Student: Which surface does the binder cover on this target, ribosomal protein bL9 from Mycoplasma capricolum?

Target: MKVIFLKDVPGQGKKNEIKEVSDGYARNYLLPNQLVKIATNNSVKTLKEHLKADQEEKELAKAQTKQIKKTLEELTLHFKLQTNDDKVFGSISSQDIVNQLKDLHRIELDKKKFIRFKNINKIGINYIKVKLDFGIEAIIKVDVKEV

Starting binder: QEQQQEQQQARIIFIRFLQNLLKQYLKIAKRLRKRARKSGGDKYIRKQLKKVRRKMIKVLRQLKKQQQQ

Computed backbone of the complex, before any changes:
């Protein structure tokens, strides 16, 4: 009996695998426990279209992540820190950056996604790195000026 | 003055982001309609198409909101 696995069954098959199994095993165990369904020309064709739709959704998510990268790399975040006699007072935290991205640019970013972030205490252009999905990284420009 | 320029630039960037997002949703919606036809109107694929259409409506509402401000 040819079946499509609906779930992983250790030693027998993986989810979405199409393979031959014994009729007794299918009728007495796999089918009653909803672990498989019968493989027909129509059910196999439908499975293939499901898998293609899932792959297209994954490609869309990756393309959207790449667009988020482009958007983040196009903007510049602006902050001010007070100075006195070449000393800089205060710093810019990851939460300050998340807040400005949300409030001004309408981008929601989890501060846990920053890579090796240290509070920014230097006047001028600073760069911070962000880990996005799919192994994609973005670099955000932060311009810090004196008050 | 400088805050107004930053807010206007951020708004322009956000509108462009939404427009590009809408283009991506339109592209996948076209592909999902084709797959639904190939599978005889399969419920799983039609469910995915409904999800994409809901996201498109949200993007259109956001674009309308930004254009009225």
């Amino acid at each position: 009996m040819k079946v499509i696995f609906l779930k992983d069954v250790p030693g027998q098959g993986k989810k979405n695998e199409i393979k031959e199994v014994s009729d007794g095993y299918a009728r007495n165990y796999l089918l009653p426990n909803q672990l498989v369904k019968i493989a027909t020309n129509n059910s196999v064709k439908t499975l293939k279209e499901h898998l293609k739709a899932d792959q297209e959704e994954k490609e869309l998510a990756k393309a959207q992540t790449k667009q988020i990268k482009k958007t983040l790399e196009e903007l510049t975040l602006h902050f001010k820190l007070q100075t006195n006699d070449d000393k800089v007072f205060g710093s810019i935290s990851s939460q300050d950056i998340v807040n400005q991205l949300k409030d001004l640019h309408r981008i929601e970013l989890d501060k846990k996604k920053f890579i090796r972030f240290k509070n920014i205490n230097k006047i001028g252009i600073n760069y911070i790195k962000v880990k996005l999905d799919f192994g994609i990284e973005a670099i955000i420009k932060v311009d810090v000026k004196e008050v | 003055q400088e805050q107004q320029q930053e807010q206007q630039q951020a708004r322009i960037i956000f509108i462009r982001f939404l427009q590009n997002l809408l283009k991506q949703y339109l592209k996948i919606a076209k592909r999902l309609r084709k797959r639904a036809r190939k599978s005889g109107g399969d419920k799983y694929i039609r469910k995915q198409l409904k999800k994409v259409r809901r996201k498109m409506i949200k993007v259109l509402r956001q674009l309308k909101k930004q254009q009225q401000q």

Tutor: Mostly a long helical stretch, charged around the target's Glu49 to Glu57 and continuing past Leu60, Gln64 and Gln67, plus a patch around Leu104 to Arg106. The binder's first helix lies along it, helped by a loop and a second helix. All structures and binding effects here are predictions, plausible but unmeasured.

Student: Does the binder hold on more tightly with arginine in place of Phe17 and glutamate in place of Tyr44?

Tutor: Seemingly not; its predicted grip loosens greatly, and no reliable pose emerges. Phe17 lies against the target's Gln67 and Ile68, while Tyr44 hydrogen-bonds to its Asp54. Charge could be unwelcome at either site, but the two changes cannot be separated.

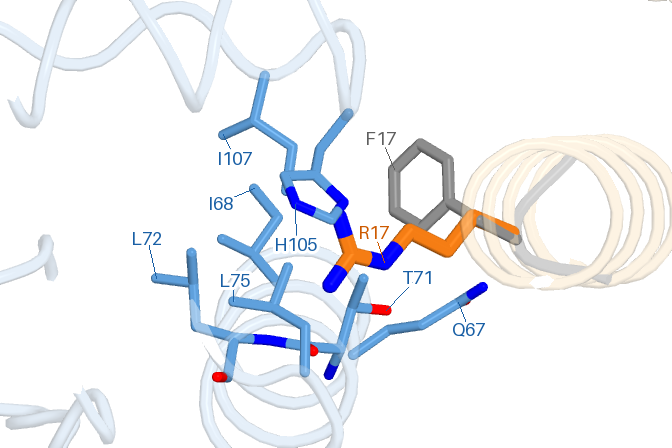
Arginine in place of Phe17, overlaid on the parent's pose near Gln67 and Ile68, with the old side chain gray, the new orange and target residues blue. Only one of the repeated predictions is pictured each time, with dashes for its possible hydrogen bonds; the text counts only contacts that most of the models share.

Student: Would histidine in place of Tyr25, in the first helix, hurt the grip?

Tutor: Yes, it is predicted to weaken binding. Histidine gains a hydrogen bond to the target's Gln64 but gives up tyrosine's packing on Leu60, apparently a poor trade here.

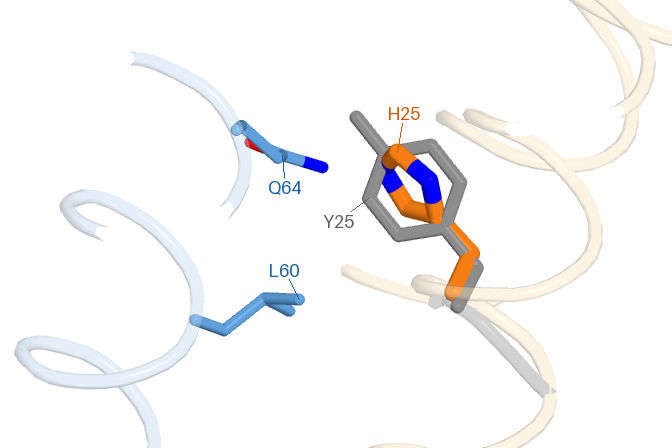
Histidine in place of Tyr25, with the target's Leu60 and Gln64.

Student: Is valine in place of Phe14 likely to strengthen binding?

Tutor: No, it probably weakens it greatly, leaving no dependable pose. The ring rests on the target's Arg106, which a short, branched valine may not reach.

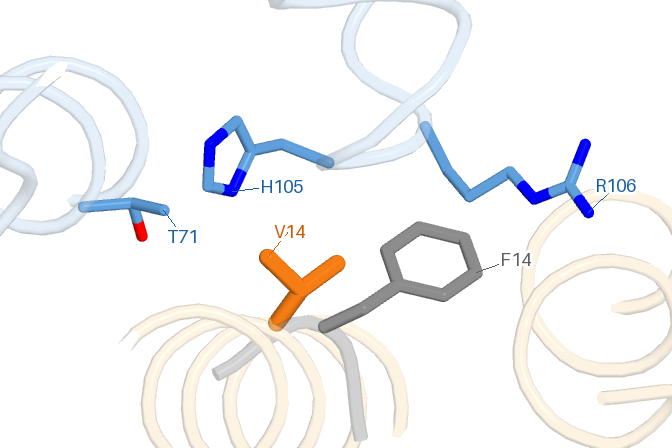
Valine in place of Phe14, near the target's His105 and Arg106.

Student: Does the variant with phenylalanine in place of Ile28 hold on more tightly?

Tutor: Seemingly yes, by prediction, so it becomes the parent, the design that further changes build on. From the first helix, isoleucine touches the target's Glu56 and Leu60, and phenylalanine adds Glu57. The broader ring plausibly covers more of the glutamates' nonpolar stems.

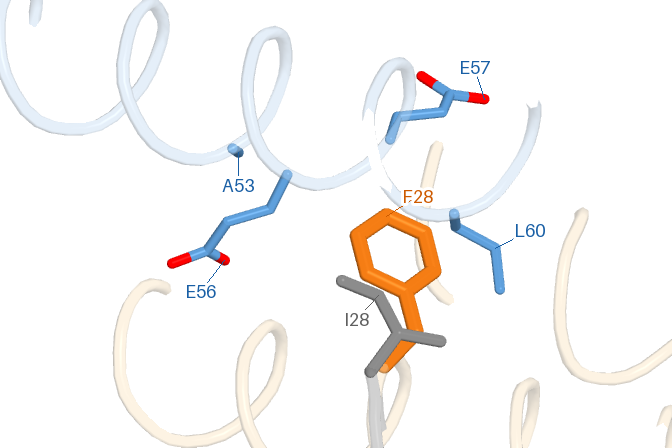
Phenylalanine in place of Ile28, with the target's Glu56, Glu57 and Leu60.

Student: Would tryptophan in place of Phe14 hurt the grip?

Tutor: Yes, predicted binding falls sharply. Tryptophan still meets the target's Arg106, and the binder's Ala10 loses Leu104, but polar contacts form elsewhere. The contacts do not explain so large a drop.

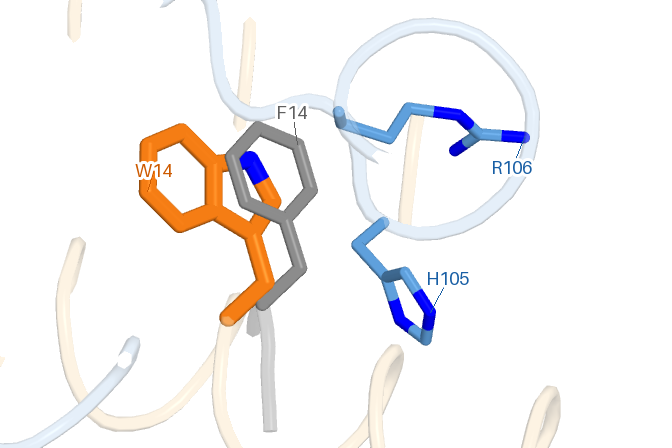
Tryptophan in place of Phe14, with the target's His105 and Arg106.

Student: Is isoleucine in place of Arg31 likely to strengthen binding?

Tutor: No, it probably weakens it severely, and the pose becomes uncertain. Arginine reaches from the first helix to the target's Glu56, an acidic neighbor that may suit a long, positive side chain better than a greasy one.

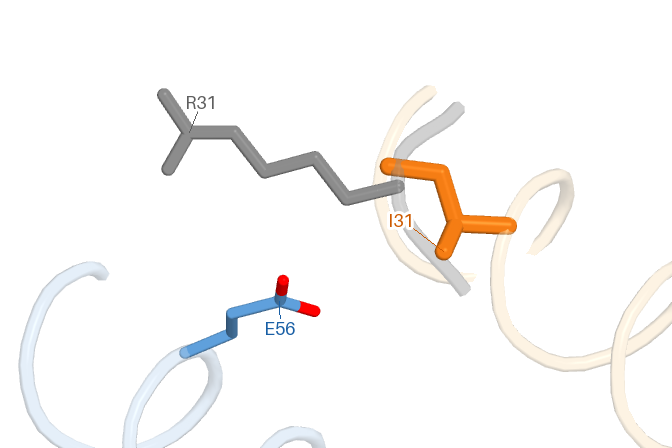
Isoleucine in place of Arg31, with the target's Glu56.

Student: Does the variant with histidine in place of Tyr44 hold on more tightly?

Tutor: Seemingly not; the modelled grip loosens. This second-helix position keeps its contact with the target's His50 and its hydrogen bond to Asp54, but no longer packs against Asp54. Tyrosine's larger ring may fit more snugly.

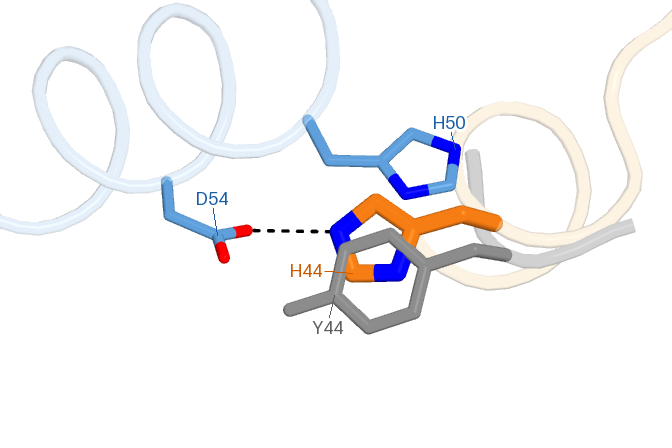
Histidine in place of Tyr44, with the target's His50 and Asp54.

Student: Would leucine in place of Phe17, together with lysine in place of Tyr25, hurt the grip?

Tutor: No, the pair is predicted to improve it, and both are carried forward. Leucine keeps the target's Gln67 and exchanges Ile68 for Thr71. Lysine leaves Leu60 and hydrogen-bonds to Gln64, as the binder's Leu21 backbone and Gln24 now do too. That network may outweigh a few lost contacts elsewhere, though neither change can take sole credit.

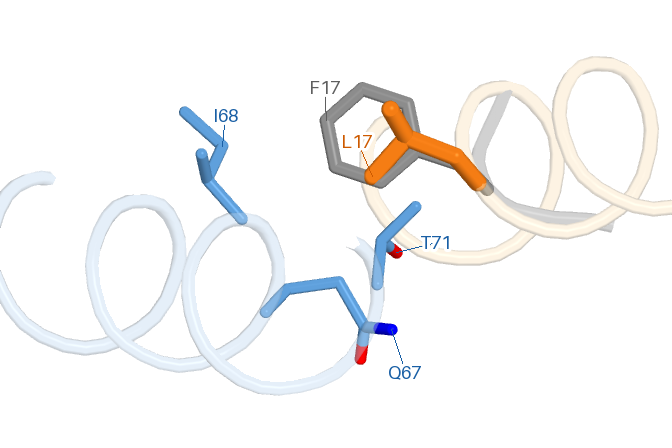
Leucine in place of Phe17, with the target's Gln67, Ile68 and Thr71.

Student: Is glutamine in place of Leu17, with lysine in place of Arg35, likely to strengthen binding?

Tutor: No, it probably weakens it greatly, with no trustworthy pose. Glutamine makes a nonpolar contact polar, and lysine may struggle to bridge the target's Glu49 and Glu56 as arginine does. Either could be responsible.

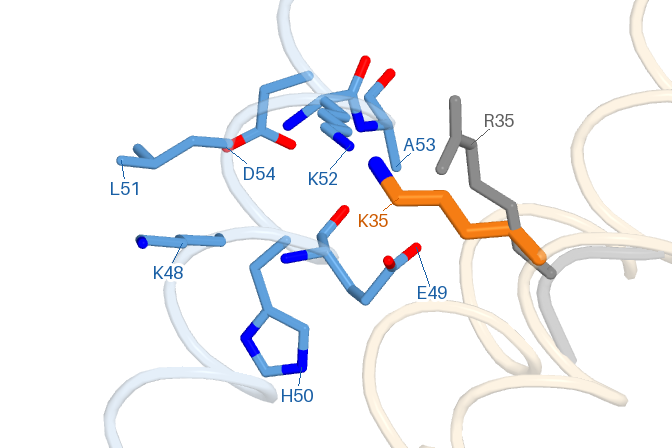
Lysine in place of Arg35, overlaid on the parent's pose near the target's Glu49, Lys52 and Ala53.

Student: Does the variant with isoleucine in place of Leu32 hold on more tightly?

Tutor: Seemingly not; the predicted grip is far looser and the pose unresolved. Leucine only grazes the target's Ala53, so contacts explain little. Branching near the backbone might disturb the binder's first helix.

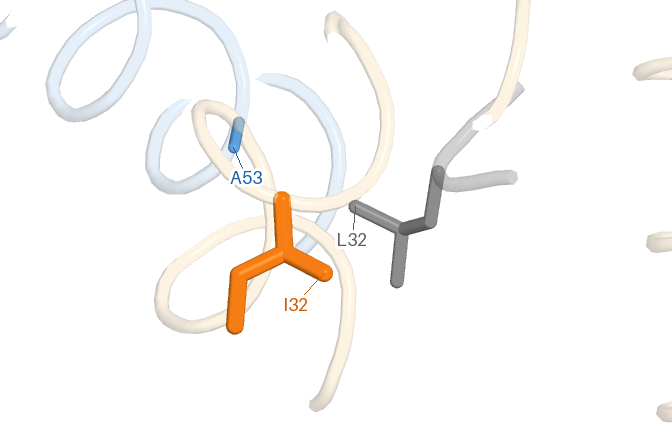
Isoleucine in place of Leu32, overlaid on the parent's pose beside the target's Ala53.

Student: Would alanine in place of Leu21 hurt the grip?

Tutor: Yes, it is expected to weaken binding greatly. The backbone hydrogen bond to the target's Gln64 survives, but packing on Gln64 and Gln67 disappears and the binder shifts. Leucine's bulk seems to seat the first helix.

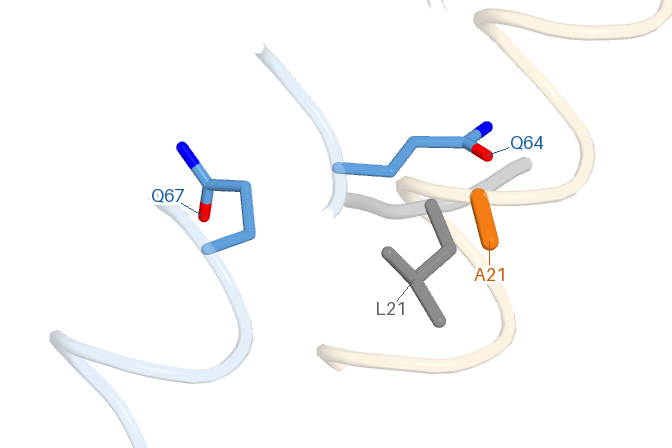
Alanine in place of Leu21, with the target's Gln64 and Gln67.

Student: Is threonine in place of Asp42, in the loop, likely to strengthen binding?

Tutor: No, it is probably neutral, so the parent stays. Both side chains touch and hydrogen-bond to the target's His50, suggesting that the negative charge is dispensable.

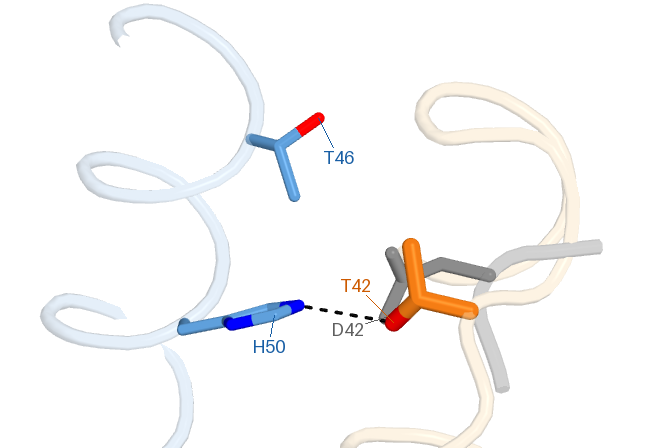
Threonine in place of Asp42, with the target's Thr46 and His50.

Student: Does the variant with phenylalanine in place of Leu21 hold on more tightly?

Tutor: Seemingly not; predicted binding drops steeply, without a convincing pose. If alanine is too small for the spot against the target's Gln64 and Gln67, a rigid ring may be too bulky.

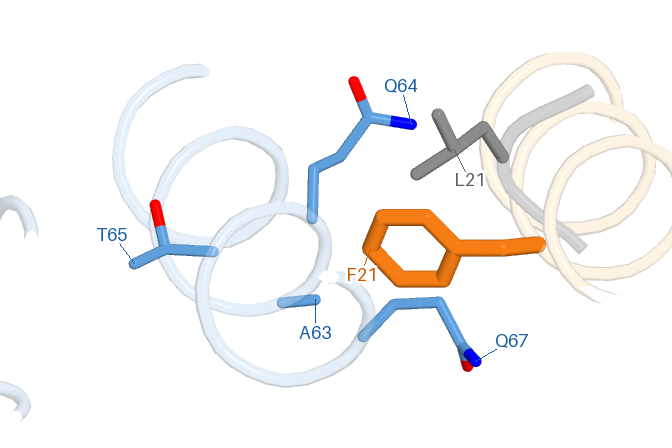
Phenylalanine in place of Leu21, overlaid on the parent's pose near the target's Gln64 and Gln67.

Student: Would tryptophan in place of Phe14, with alanine in place of Val52, hurt the grip?

Tutor: No, predicted binding holds about steady, and the parent stays. Tryptophan now moves from the target's Arg106 to Thr71, Leu72 and Ile107, while binder position 52 makes no lasting target contact either way. Both the parent and the accompanying change differ from the earlier tryptophan variant, so why it fares better here is unclear.

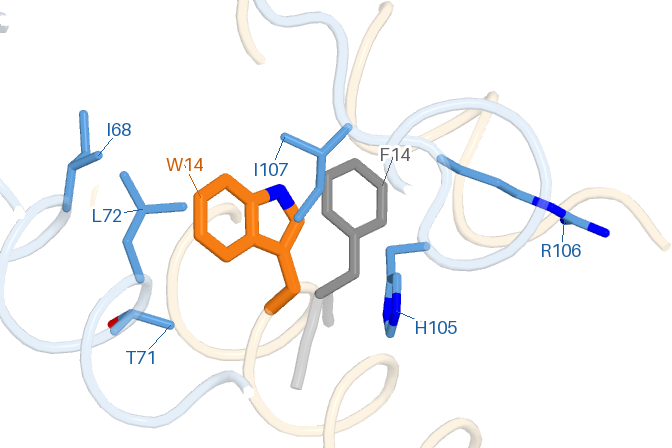
Tryptophan in place of Phe14, with the target's Thr71, Leu72, Arg106 and Ile107.

Student: Is glutamine in place of Lys25 likely to strengthen binding?

Tutor: No, it probably weakens it greatly. Glutamine hardly reaches the target's Gln64, and the hydrogen bonds there from the binder's Leu21 and Gln24 vanish too. Lysine's length may hold that network together.

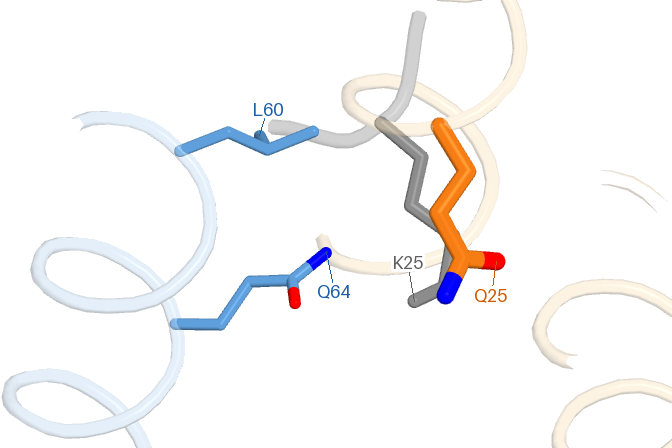
Glutamine in place of Lys25, with the target's Leu60 and Gln64.

Student: Does the variant with tyrosine in place of Phe28 hold on more tightly?

Tutor: Seemingly not; the computed grip is far weaker, with no settled pose. The only addition is a hydroxyl, which may be crowded or poorly paired where the ring meets the target's Glu56, Glu57 and Leu60.

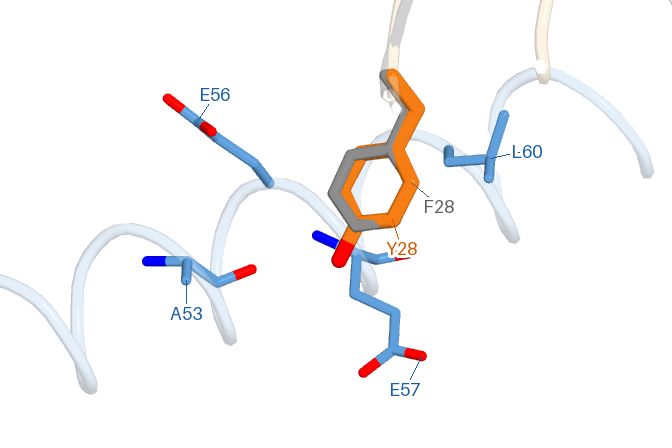
Tyrosine in place of Phe28, overlaid on the parent's pose near the target's Glu56, Glu57 and Leu60.

Student: Would lysine in place of Gln48, in the second helix, hurt the grip?

Tutor: No, it should improve it, by prediction, and this variant becomes the parent. Glutamine's hydrogen bonds to the target's Asp54 and Glu57 become salt bridges, while contact with Ala53 remains. Positive charge plausibly suits this acidic pair.

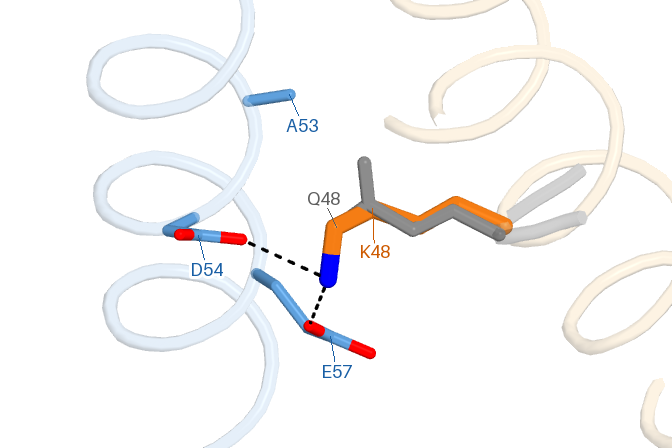
Lysine in place of Gln48, with the target's Ala53, Asp54 and Glu57.

Student: Is arginine in place of Lys51 likely to strengthen binding?

Tutor: No, it is probably neutral, and lysine stays. Its salt bridge from the second helix to the target's Glu57 dwindles to a glancing contact, perhaps at little cost because the binder's Lys48 also pairs with that glutamate.

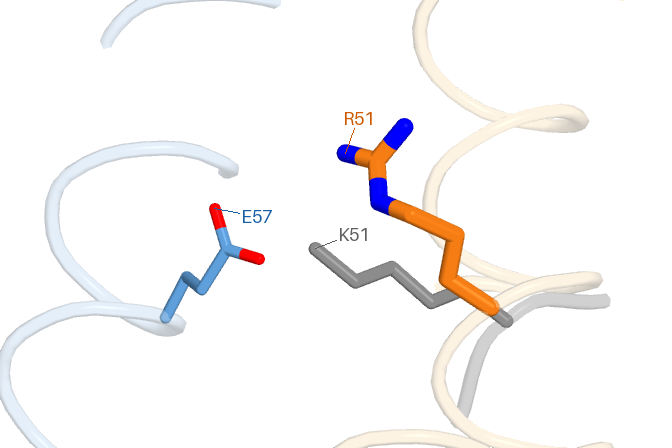
Arginine in place of Lys51, with the target's Glu57.

Student: Does the variant with arginine in place of Phe28 hold on more tightly?

Tutor: Seemingly not; its predicted grip loosens greatly. Arginine adds a salt bridge to the target's Glu56 and a hydrogen bond to the Ala53 backbone, but the pose shifts and the binder's Glu6, Gln7 and Ala10 all lose Leu104. Local gains apparently come at the distant end's expense.

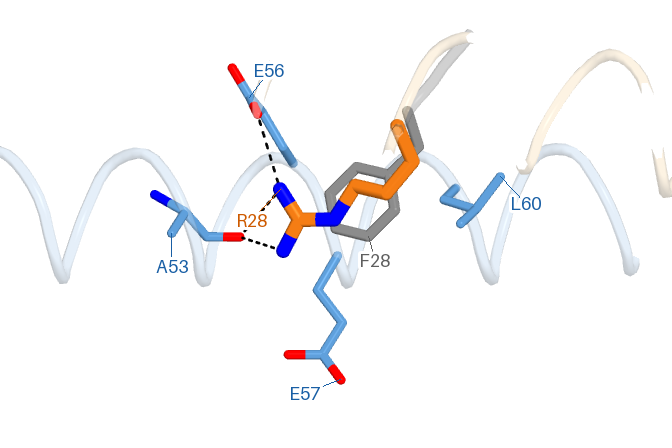
Arginine in place of Phe28, with the target's Ala53, Glu56, Glu57 and Leu60.

Student: Which design comes out best overall?

Tutor: The one carrying Leu17, Lys25, Phe28 and Lys48, predicted to bind far better than the start, with a confidently modelled interface.

Final binder: QEQQQEQQQARIIFIRLLQNLLKQKLKFAKRLRKRARKSGGDKYIRKKLKKVRRKMIKVLRQLKKQQQQ

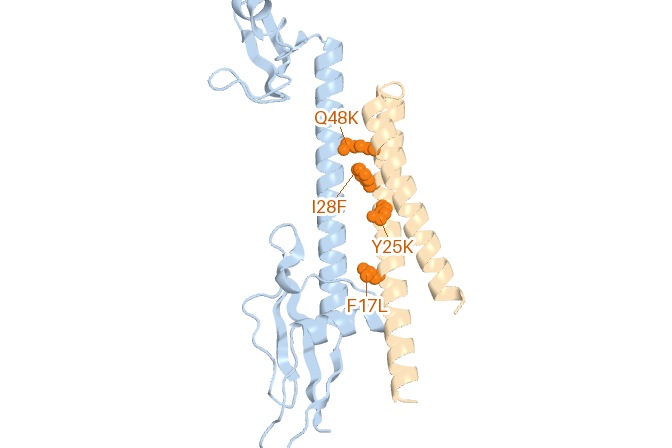
The final complex, with the target pale blue, the binder pale orange and the changed side chains as orange spheres.

Student: So what does this target want from a binder?

Tutor: The predictions favor shaped, nonpolar packing along the first helix: Phe14 on the target's Arg106, Leu21 against Gln64 and Gln67, and Phe28 across Glu56, Glu57 and Leu60. Leu17 and Lys25 are favored as a pair, with the lysine bonding to the target's Gln64. Facing the target's acidic stretch, they favor positive side chains, especially Lys48, with Arg31 and Arg35 retained, and Tyr44 against its His50 and Asp54. Binder positions 42 and 51 tolerate the similar residues tried.

They disfavor shrinking Phe14 or Tyr44, resizing Leu21, shortening Lys25, putting isoleucine at 31 or 32, and adding a hydroxyl or positive charge at 28. An extra polar bond seems to help only when the rest of the binder stays seated.